Fitting an antibody Fv to an XRE family regulator

This site asks a binder to cover greasy helical side chains and the target's C-terminal tail while accommodating nearby arginines, whose charges are costly to bury unpaired. The target is an XRE family transcriptional regulator from Streptomycetaceae, possibly a single domain of it. All structures and outcomes here are computer predictions, with binding judged by a model's rating of the interface rather than measured.

Target: MEQLPDSVDLDIFERRIGAALRTIRQVRGCSLHGALDVFTERYEVLRREQPDRFRLTREEYSEGVYT

Starting Fv: VH: QVQLVQSGAEVKKPGSSVKVSCKASGGNLDNLFIGWVRQAPGQGLEWVGSVDVSRGIPNYARKFQGRVTITADKSSNIAYMELTSLRFEDTAVYYCARLKVHPFLGGSSFLPTPMDVWGQGTTVTVSS VL: QSALTQPPSASGSPGQSVTISCTGTYNNIGGDGFVSWYQQHAGKVPKLMIFEDDERASGVPDRFSGSKSGNTASLTVSGLQAEDEADYYCSSWDSSQKIFVFGGGTKLTVL

The two are predicted to dock like this:
């Protein structure tokens, strides 16, 4: 189990999805598909354990094309 | 394997409109996004806009806002691009292309990625 | 004016390497925008070569490689062959405009 840089959590909180995925790909040496799975897993942990760090609801966060 | 087939060449007068079709077939057509890219003679590639075929939601480059309408027929997997008030400068080959997208976070978000499948192009000539 | 800046031309002899640059801004390449590269032979449709900054599309030889640093992406073609003579376009998602933007294209000549 590899640890992700703290910057990934910050990017997730701020909905900087592209930046988070780029970092995950670099650290894990994985494809975009693999990085999406890692992002999703970490996102769910953060929603559960640190919900007050998110400014957007789940629905607002997931709306539309990423950016 | 996904294939895109476009409607045939058009010759149009200035001030008229053209509507180009792009039919997707084969392969997995779930979450189909179609982008439109044009290329004037001797020039580079230029984004026109796109449509989420499943939801009918378009996206337009600012340059074409007000003159372009991009629509889709979900049941037939056909996207359409209509360009109005045609000028001589609109003479170009118009390509449709599939955006390879990946839904995530419960399928509500899409990450648009490359244009991995291209139609054959539709030549639109605007002349008097 | 293209949103992404490419040199208008590049050249090399067979067997050499050529690198084509593509420079954007923090709204695209420098931010959340993944870079793709397209090859277009004269009179043909564009073909995806590189996506996600550095991933090769299916069937693309490993002598084509992509990279990105800051606001600049690069396509490197090593072991140049005559068939590599084509126009090359970069593209990226632009978060400000919410569209794909293209470079102006680079004509690669194999001497």
């Amino acid at each position: 189990m590899e640890q992700l840089p703290d910057s990934v959590d910050l990017d997730i909180f701020e909905r900087r999805i592209g930046a988070a995925l780029r970092t995950i790909r670099q650290v894990r040496g994985c494809s975009l598909h693999g990085a999406l799975d890692v992002f999703t897993e970490r996102y769910e942990v953060l929603r559960r354990e640190q919900p007050d760090r998110f400014r957007l609801t789940r629905e607002e966060y997931s709306e539309g094309v990423y950016t | 394997q996904v294939q895109l087939v476009q409607s045939g060449a058009e010759v149009k007068k200035p001030g008229s409109s053209v509507k180009v079709s792009c039919k997707a077939s084969g392969g997995n057509l779930d979450n189909l996004f179609i982008g439109w890219v044009r290329q004037a003679p001797g020039q580079g590639l230029e984004w026109v806009g796109s449509v989420d075929v499943s939801r009918g939601i378009p996206n337009y480059a600012r340059k074409f806002q007000g003159r372009v309408t991009i629509t889709a027929d979900k049941s037939s997997n056909i996207a359409y691009m209509e360009l109005t008030s045609l000028r001589f400068e609109d003479t170009a080959v118009y390509y449709c292309a599939r955006l390879k997208v990946h839904p995530f976070l419960g399928g509500s978000s899409f990450l648009p990625t490359p244009m991995d499948v291209w139609g054959q192009g539709t030549t639109v000539t605007v002349s008097s | 004016q293209s949103a992404l800046t490419q040199p208008p031309s590049a050249s090399g002899s067979p067997g050499q390497s050529v690198t084509i640059s593509c420079t954007g801004t923090y709204n695209n390449i420098g931010g959340d925008g993944f870079v793709s590269w397209y090859q277009q032979h004269a009179g043909k449709v564009p073909k995806l070569m590189i996506f996600e900054d550095d991933e090769r599309a299916s069937g693309v030889p490993d002598r084509f490689s992509g990279s990105k640093s800051g606001n600049t992406a690069s396509l490197t073609v090593s072991g140049l062959q005559a068939e590599d003579e084509a126009d090359y376009y970069c593209s990226s998602w632009d978060s400000s405009q919410k569209i794909f933007v293209f470079g102006g294209g680079t004509k690669l000549t194999v001497l």

H: and L: mark the binder's heavy and light chains, numbered sequentially rather than by an antibody scheme; unprefixed residues are the target's. Each mutant is made from, and compared with, the best design so far.

1. Problem: What follows from G to Q at position L:33 and F to Y at L:34, in CDR-L1? Solution: Predicted binding is weaker. Beforehand, L:G33 grazes R22 and L:F34 rests against it. The mutant cannot be placed reliably, so crowding beside R22 is only a guess.

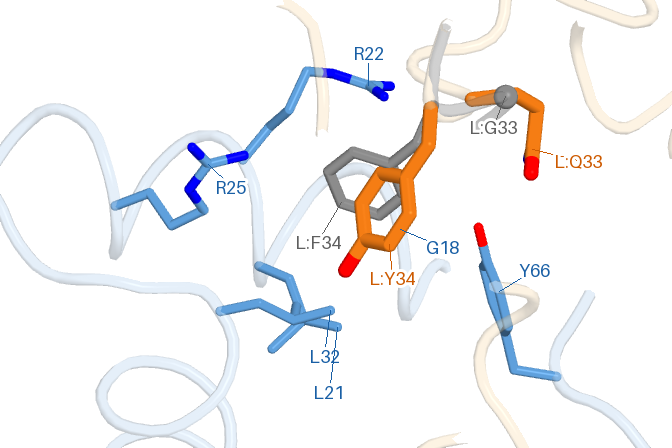
Replacements L:G33Q and L:F34Y overlaid on the earlier pose near R22, with old side chains gray, new ones orange and target residues blue. The close-ups each come from a single predicted structure, whose polar contacts are dashed; the text counts only contacts that most of the models share.

2. Problem: What about F to V at H:104 (CDR-H3) and D to P at L:32 (CDR-L1)? Solution: Predicted affinity decreases. H:F104 lies against I17, L36 and F39, while L:D32 hydrogen-bonds to A19's backbone and Y66. The new pose is uncertain, but valine has less reach and proline lacks a backbone NH.

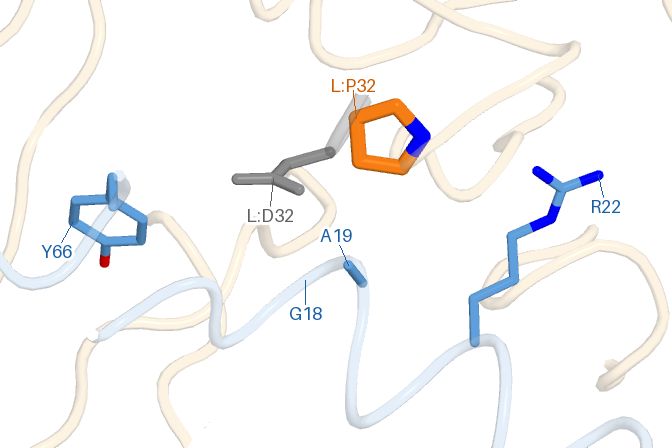
L:D32P near G18, A19, R22 and Y66.

3. Problem: How do H to Y at H:102 and P to V at H:112 affect CDR-H3? Solution: Predicted binding is much stronger, and both are kept. Histidine meets only L36, whereas the larger tyrosine also covers L32 and H33. Proline merely leans on V65 and Y66; valine forms backbone hydrogen bonds with V65 and T67, plausibly helped by its free NH. H:S50 also gains a hydrogen bond to Y66. Either replacement could drive the gain.

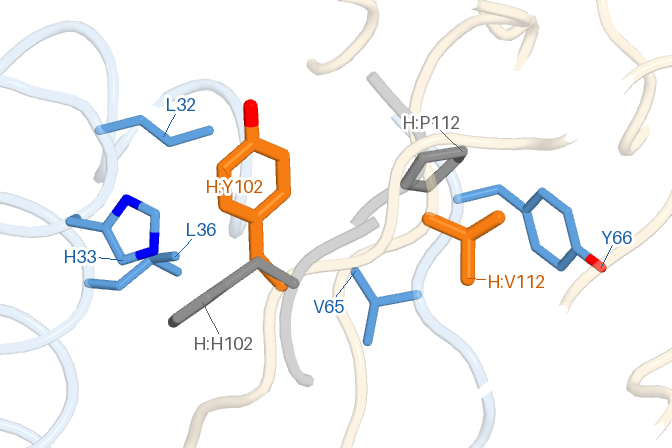
H:H102Y and H:P112V beside L32, H33, L36, V65 and Y66.

4. Problem: What comes of S to L at H:50 (CDR-H2) and F to I at L:34? Solution: The mutant is far less likely to bind, by the model. Leucine has no hydroxyl to maintain the bond to Y66. Isoleucine keeps contact with G18 and T67 but loses the ring's hold on L21, R22 and L32, and the backbone bond to T67.

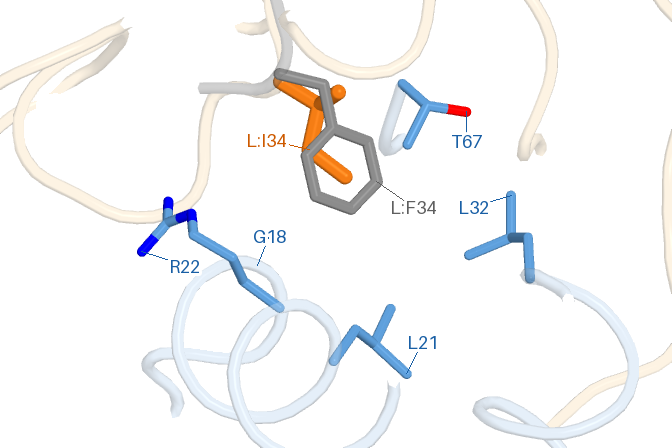
L:F34I among G18, L21, R22, L32 and T67.

5. Problem: How does F to L at H:104 fare with I to R at L:29 (CDR-L1)? Solution: Predicted affinity drops sharply. Leucine retains I17 but gives up L36, F39 and V65, suggesting an underfilled patch. L:R29 only brushes E14 and loses the backbone bond to R22, whose charge may repel it.

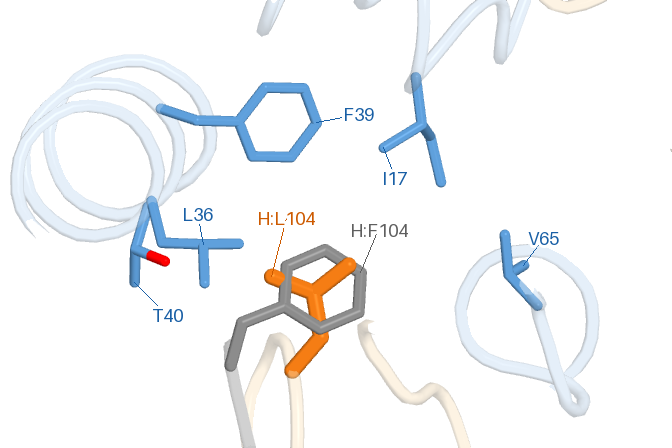
H:F104L with I17, L36, F39 and V65.

6. Problem: What happens with P to A at H:58 (CDR-H2) and P to T at H:114 (CDR-H3)? Solution: The predicted effect is strongly positive, and both carry forward. Neither position holds the target before or after, and H:L111 even loses L21 and L32. Contacts do not explain this result; removing prolines may let the loops settle differently.

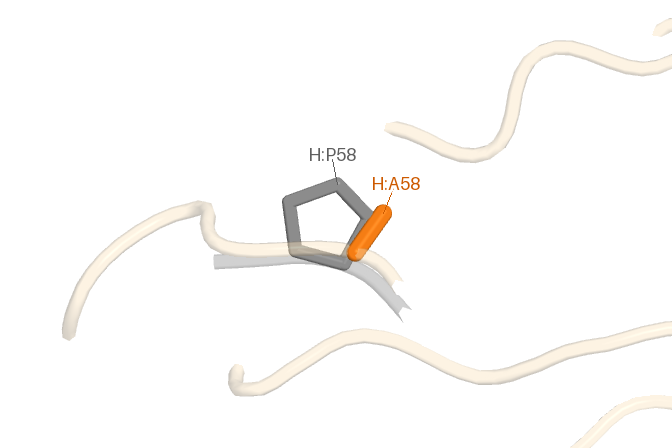
H:P58A, with the old binder overlaid on the new pose and no target residue close enough to draw.

7. Problem: What do S to E at H:109 (CDR-H3) and K to E at L:98 (CDR-L3) do? Solution: Predicted affinity increases, and both stay. Serine skims the tail, whereas the longer H:E109 settles against S62 and E63, and H:V112's backbone bonds to V65 and T67 re-form. Position L:98 loses its contact with G64. Neither glutamate forms a salt bridge, so better seating of the tail may be responsible.

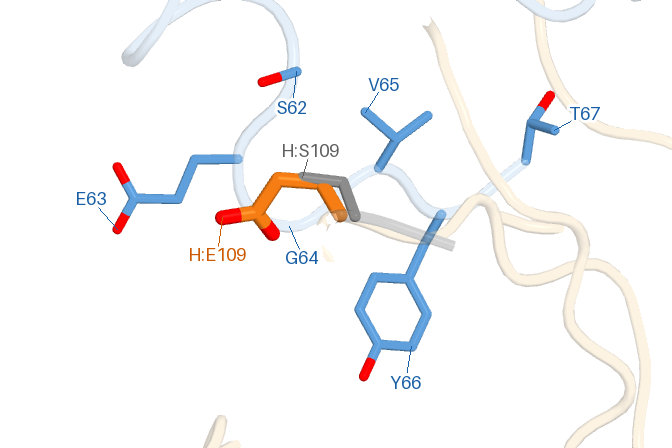
H:S109E alongside target residues S62 to T67.

8. Problem: What results from Y to D at H:102 and F to Y at H:104? Solution: The mutant is far inferior by the score and has no dependable pose. H:Y102 ordinarily covers L32 and L36, while H:F104 now spans I17, L36, F39, Y61, S62 and V65. A charge and an extra hydroxyl probably suit these largely nonpolar surfaces poorly.

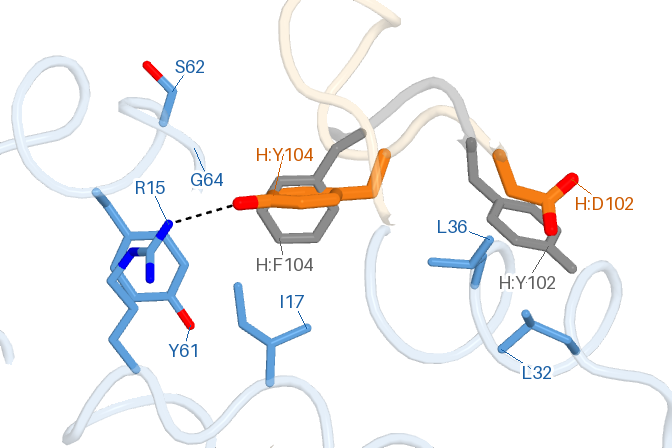
H:Y102D and H:F104Y near I17, L32, L36 and Y61.

9. Problem: How about D to Y at L:32 with F to I at L:34? Solution: Predicted binding is much weaker. Aspartate hydrogen-bonds to the backbone of I17, G18 and A19, where a helix begins and NH groups are typically exposed. Tyrosine loses those bonds, and isoleucine lets go of L21 and R22, although both keep their backbone bonds to T67.

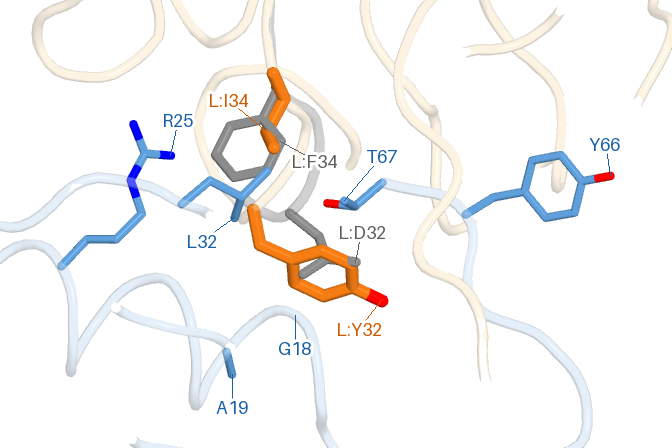
L:D32Y and L:F34I near G18, A19, L32 and T67, with the old binder overlaid on the new pose.

10. Problem: What is the effect of D to V at L:32 and W to T at L:93 (CDR-L3)? Solution: Predicted affinity falls steeply. Valine touches G18 and A19, but its side chain cannot accept their hydrogen bonds. Tryptophan lies against Y66 and T67 and bonds to Y66's backbone; the small threonine reaches only T67.

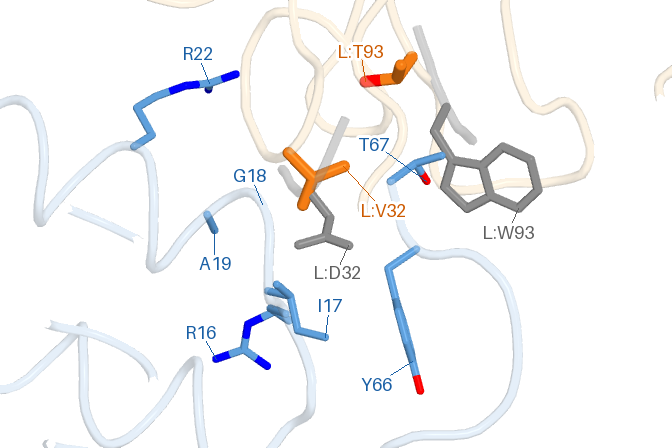
L:D32V and L:W93T near I17, G18, A19, Y66 and T67.

11. Problem: What follows from F to I at H:110 (CDR-H3) and D to Y at L:53 (CDR-L2)? Solution: The predicted effect is strongly negative. Either residue at H:110 only grazes V65, but neutral tyrosine forfeits aspartate's salt bridge with R22. L:I29's bond to R22 also disappears, making this arginine the likelier source of trouble.

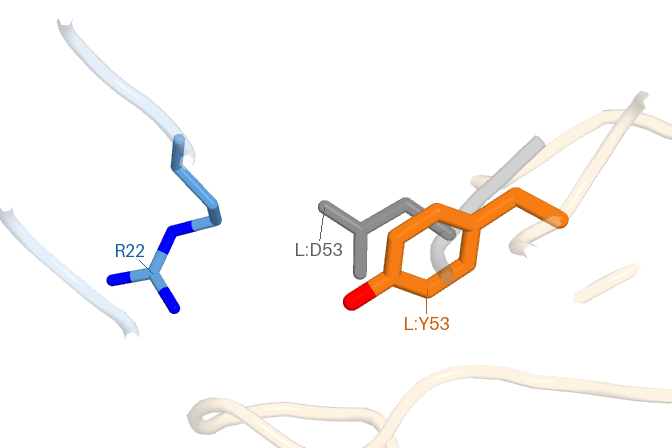
L:D53Y beside R22.

12. Problem: What if E to S at H:109 accompanies F to L at H:110? Solution: The mutant is less likely to bind, by the model. Serine bonds to S62's backbone but leaves E63, and H:L110 turns a glancing contact with V65 into a backbone bond. Meanwhile H:F104 loses Y61 and S62, which may outweigh the new bonds.

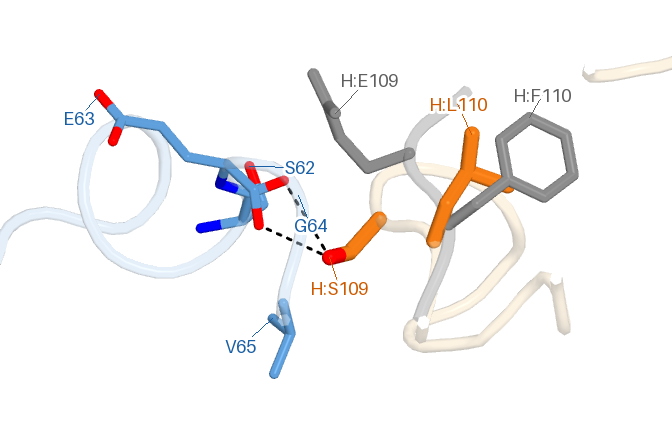
H:E109S and H:F110L along S62, E63, G64 and V65.

13. Problem: How does CDR-L1 respond to I to L at L:29 and G to A at L:33? Solution: Predicted binding weakens greatly. Both positions lose their backbone hydrogen bonds to R22. These modest replacements may disturb the loop's shape, since glycine permits backbone angles that alanine resists.

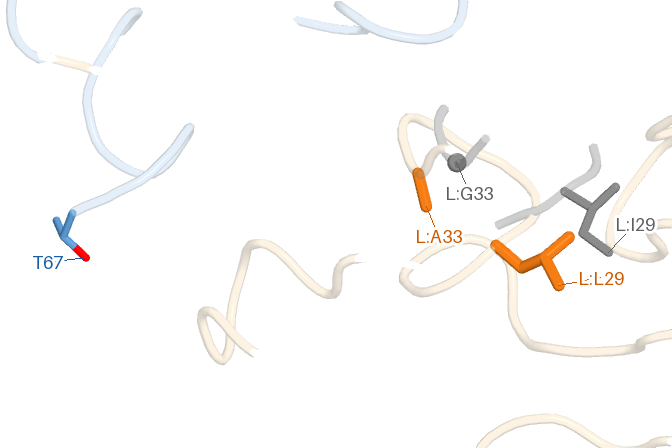
L:I29L and L:G33A, shown with T67.

14. Problem: What comes of Y to F at H:102 and F to V at L:100 (CDR-L3)? Solution: The mutant is far inferior by the score. The original rings meet L32 and L36, and Y66, respectively. One replacement removes a hydroxyl and the other a ring, but with no trustworthy pose their effects cannot be traced.

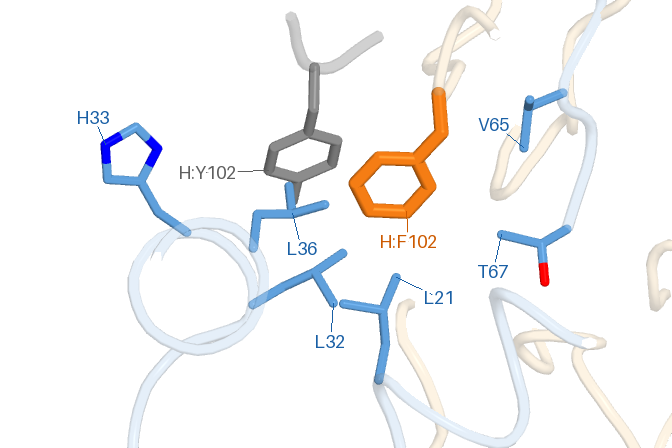
H:Y102F overlaid on the earlier pose near L32, H33 and L36.

15. Problem: What about D to S at L:32 and F to H at L:100? Solution: Predicted affinity is essentially unchanged, and neither is adopted. Serine loses the bonds to I17 and G18 but keeps those to A19 and T67, while histidine loosens the contact with Y66. A small hydrogen-bonding side chain appears sufficient at L:32.

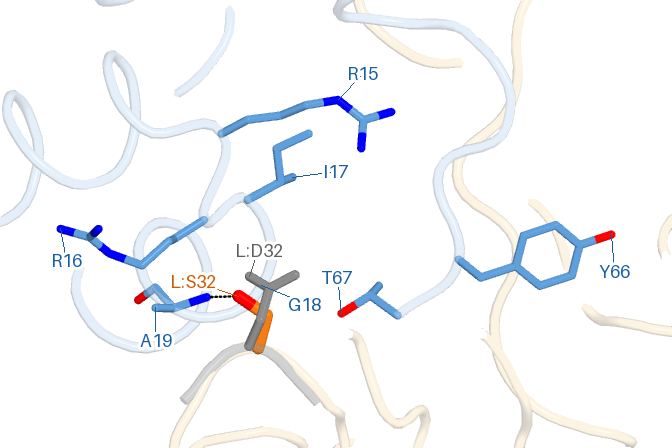
L:D32S near I17, G18, A19 and T67.

16. Problem: What happens with F to M at H:33 (CDR-H1) and F to N at H:104? Solution: Predicted affinity decreases greatly, and the mutant's placement is uncertain. H:F33 only skims Y66, so the likelier cost is putting small, polar asparagine where H:F104 covers I17, L36 and F39.

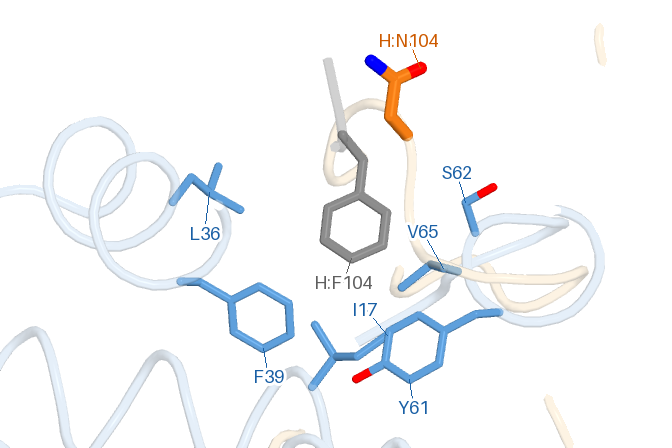
H:F104N overlaid on the earlier pose near I17, L36 and F39.

17. Problem: How do F to R at H:33 and F to W at H:104 fare? Solution: Predicted binding is far weaker. Arginine makes no lasting contact. Tryptophan retains I17, L36 and F39 and bonds to S62's backbone, but loses Y61 and V65. H:V112's bond to V65 also goes, so the larger ring may unsettle the tail.

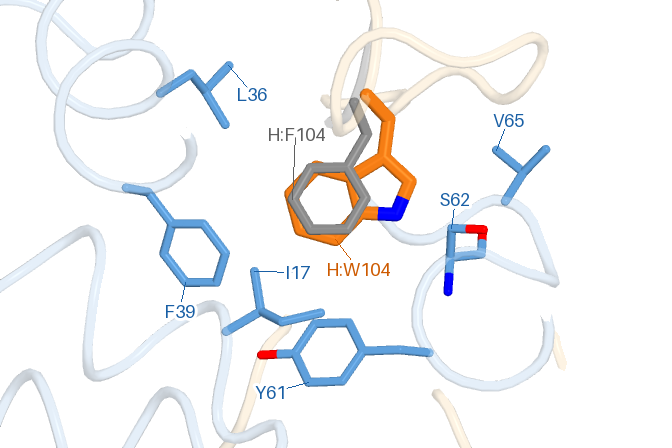
H:F104W among I17, L36, F39, Y61, S62 and V65.

The best design overall is mutant 7, which also carries the replacements of mutants 3 and 6. Its interface is confidently modelled, and its predicted binding is far stronger than the starting design's.

Final Fv: VH: QVQLVQSGAEVKKPGSSVKVSCKASGGNLDNLFIGWVRQAPGQGLEWVGSVDVSRGIANYARKFQGRVTITADKSSNIAYMELTSLRFEDTAVYYCARLKVYPFLGGSEFLVTTMDVWGQGTTVTVSS VL: QSALTQPPSASGSPGQSVTISCTGTYNNIGGDGFVSWYQQHAGKVPKLMIFEDDERASGVPDRFSGSKSGNTASLTVSGLQAEDEADYYCSSWDSSQEIFVFGGGTKLTVL

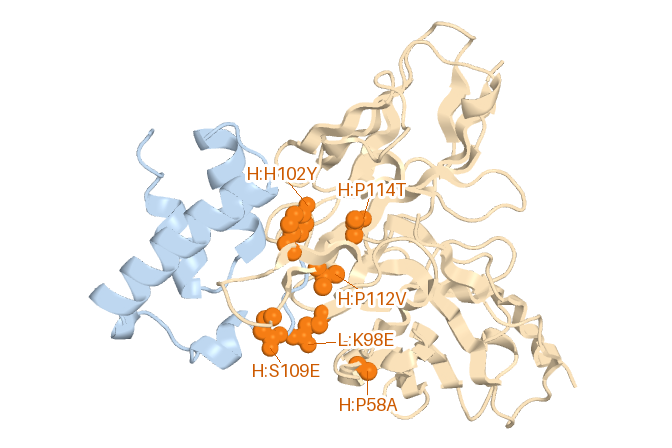
The final complex, with the target pale blue, the binder pale orange and side chains that differ from the start as orange spheres.

The predictions favor nonpolar cover from CDR-H3: tyrosine at H:102 over L32 and L36, phenylalanine at H:104 over I17, L36 and F39, and leucine at H:105 against F39 and Y43. They favor holding the tail through the backbone of H:V112 and L:F34, with the H:S50 hydroxyl and L:W93 ring at Y66, and H:E109 beside S62 and E63. Non-proline residues at H:58 and H:114 are favored as a pair.

On the polar side, the model prefers aspartate or serine at L:32, acidic L:D53 and L:D54 opposite R22 and R25, and a CDR-L1 backbone that reaches R22. It disfavors mutants that replace H:F104, shrink L:F34 or L:W93, enlarge L:G33, or remove the charge at L:53. Because every replacement comes with a partner, these single-position preferences remain inferences.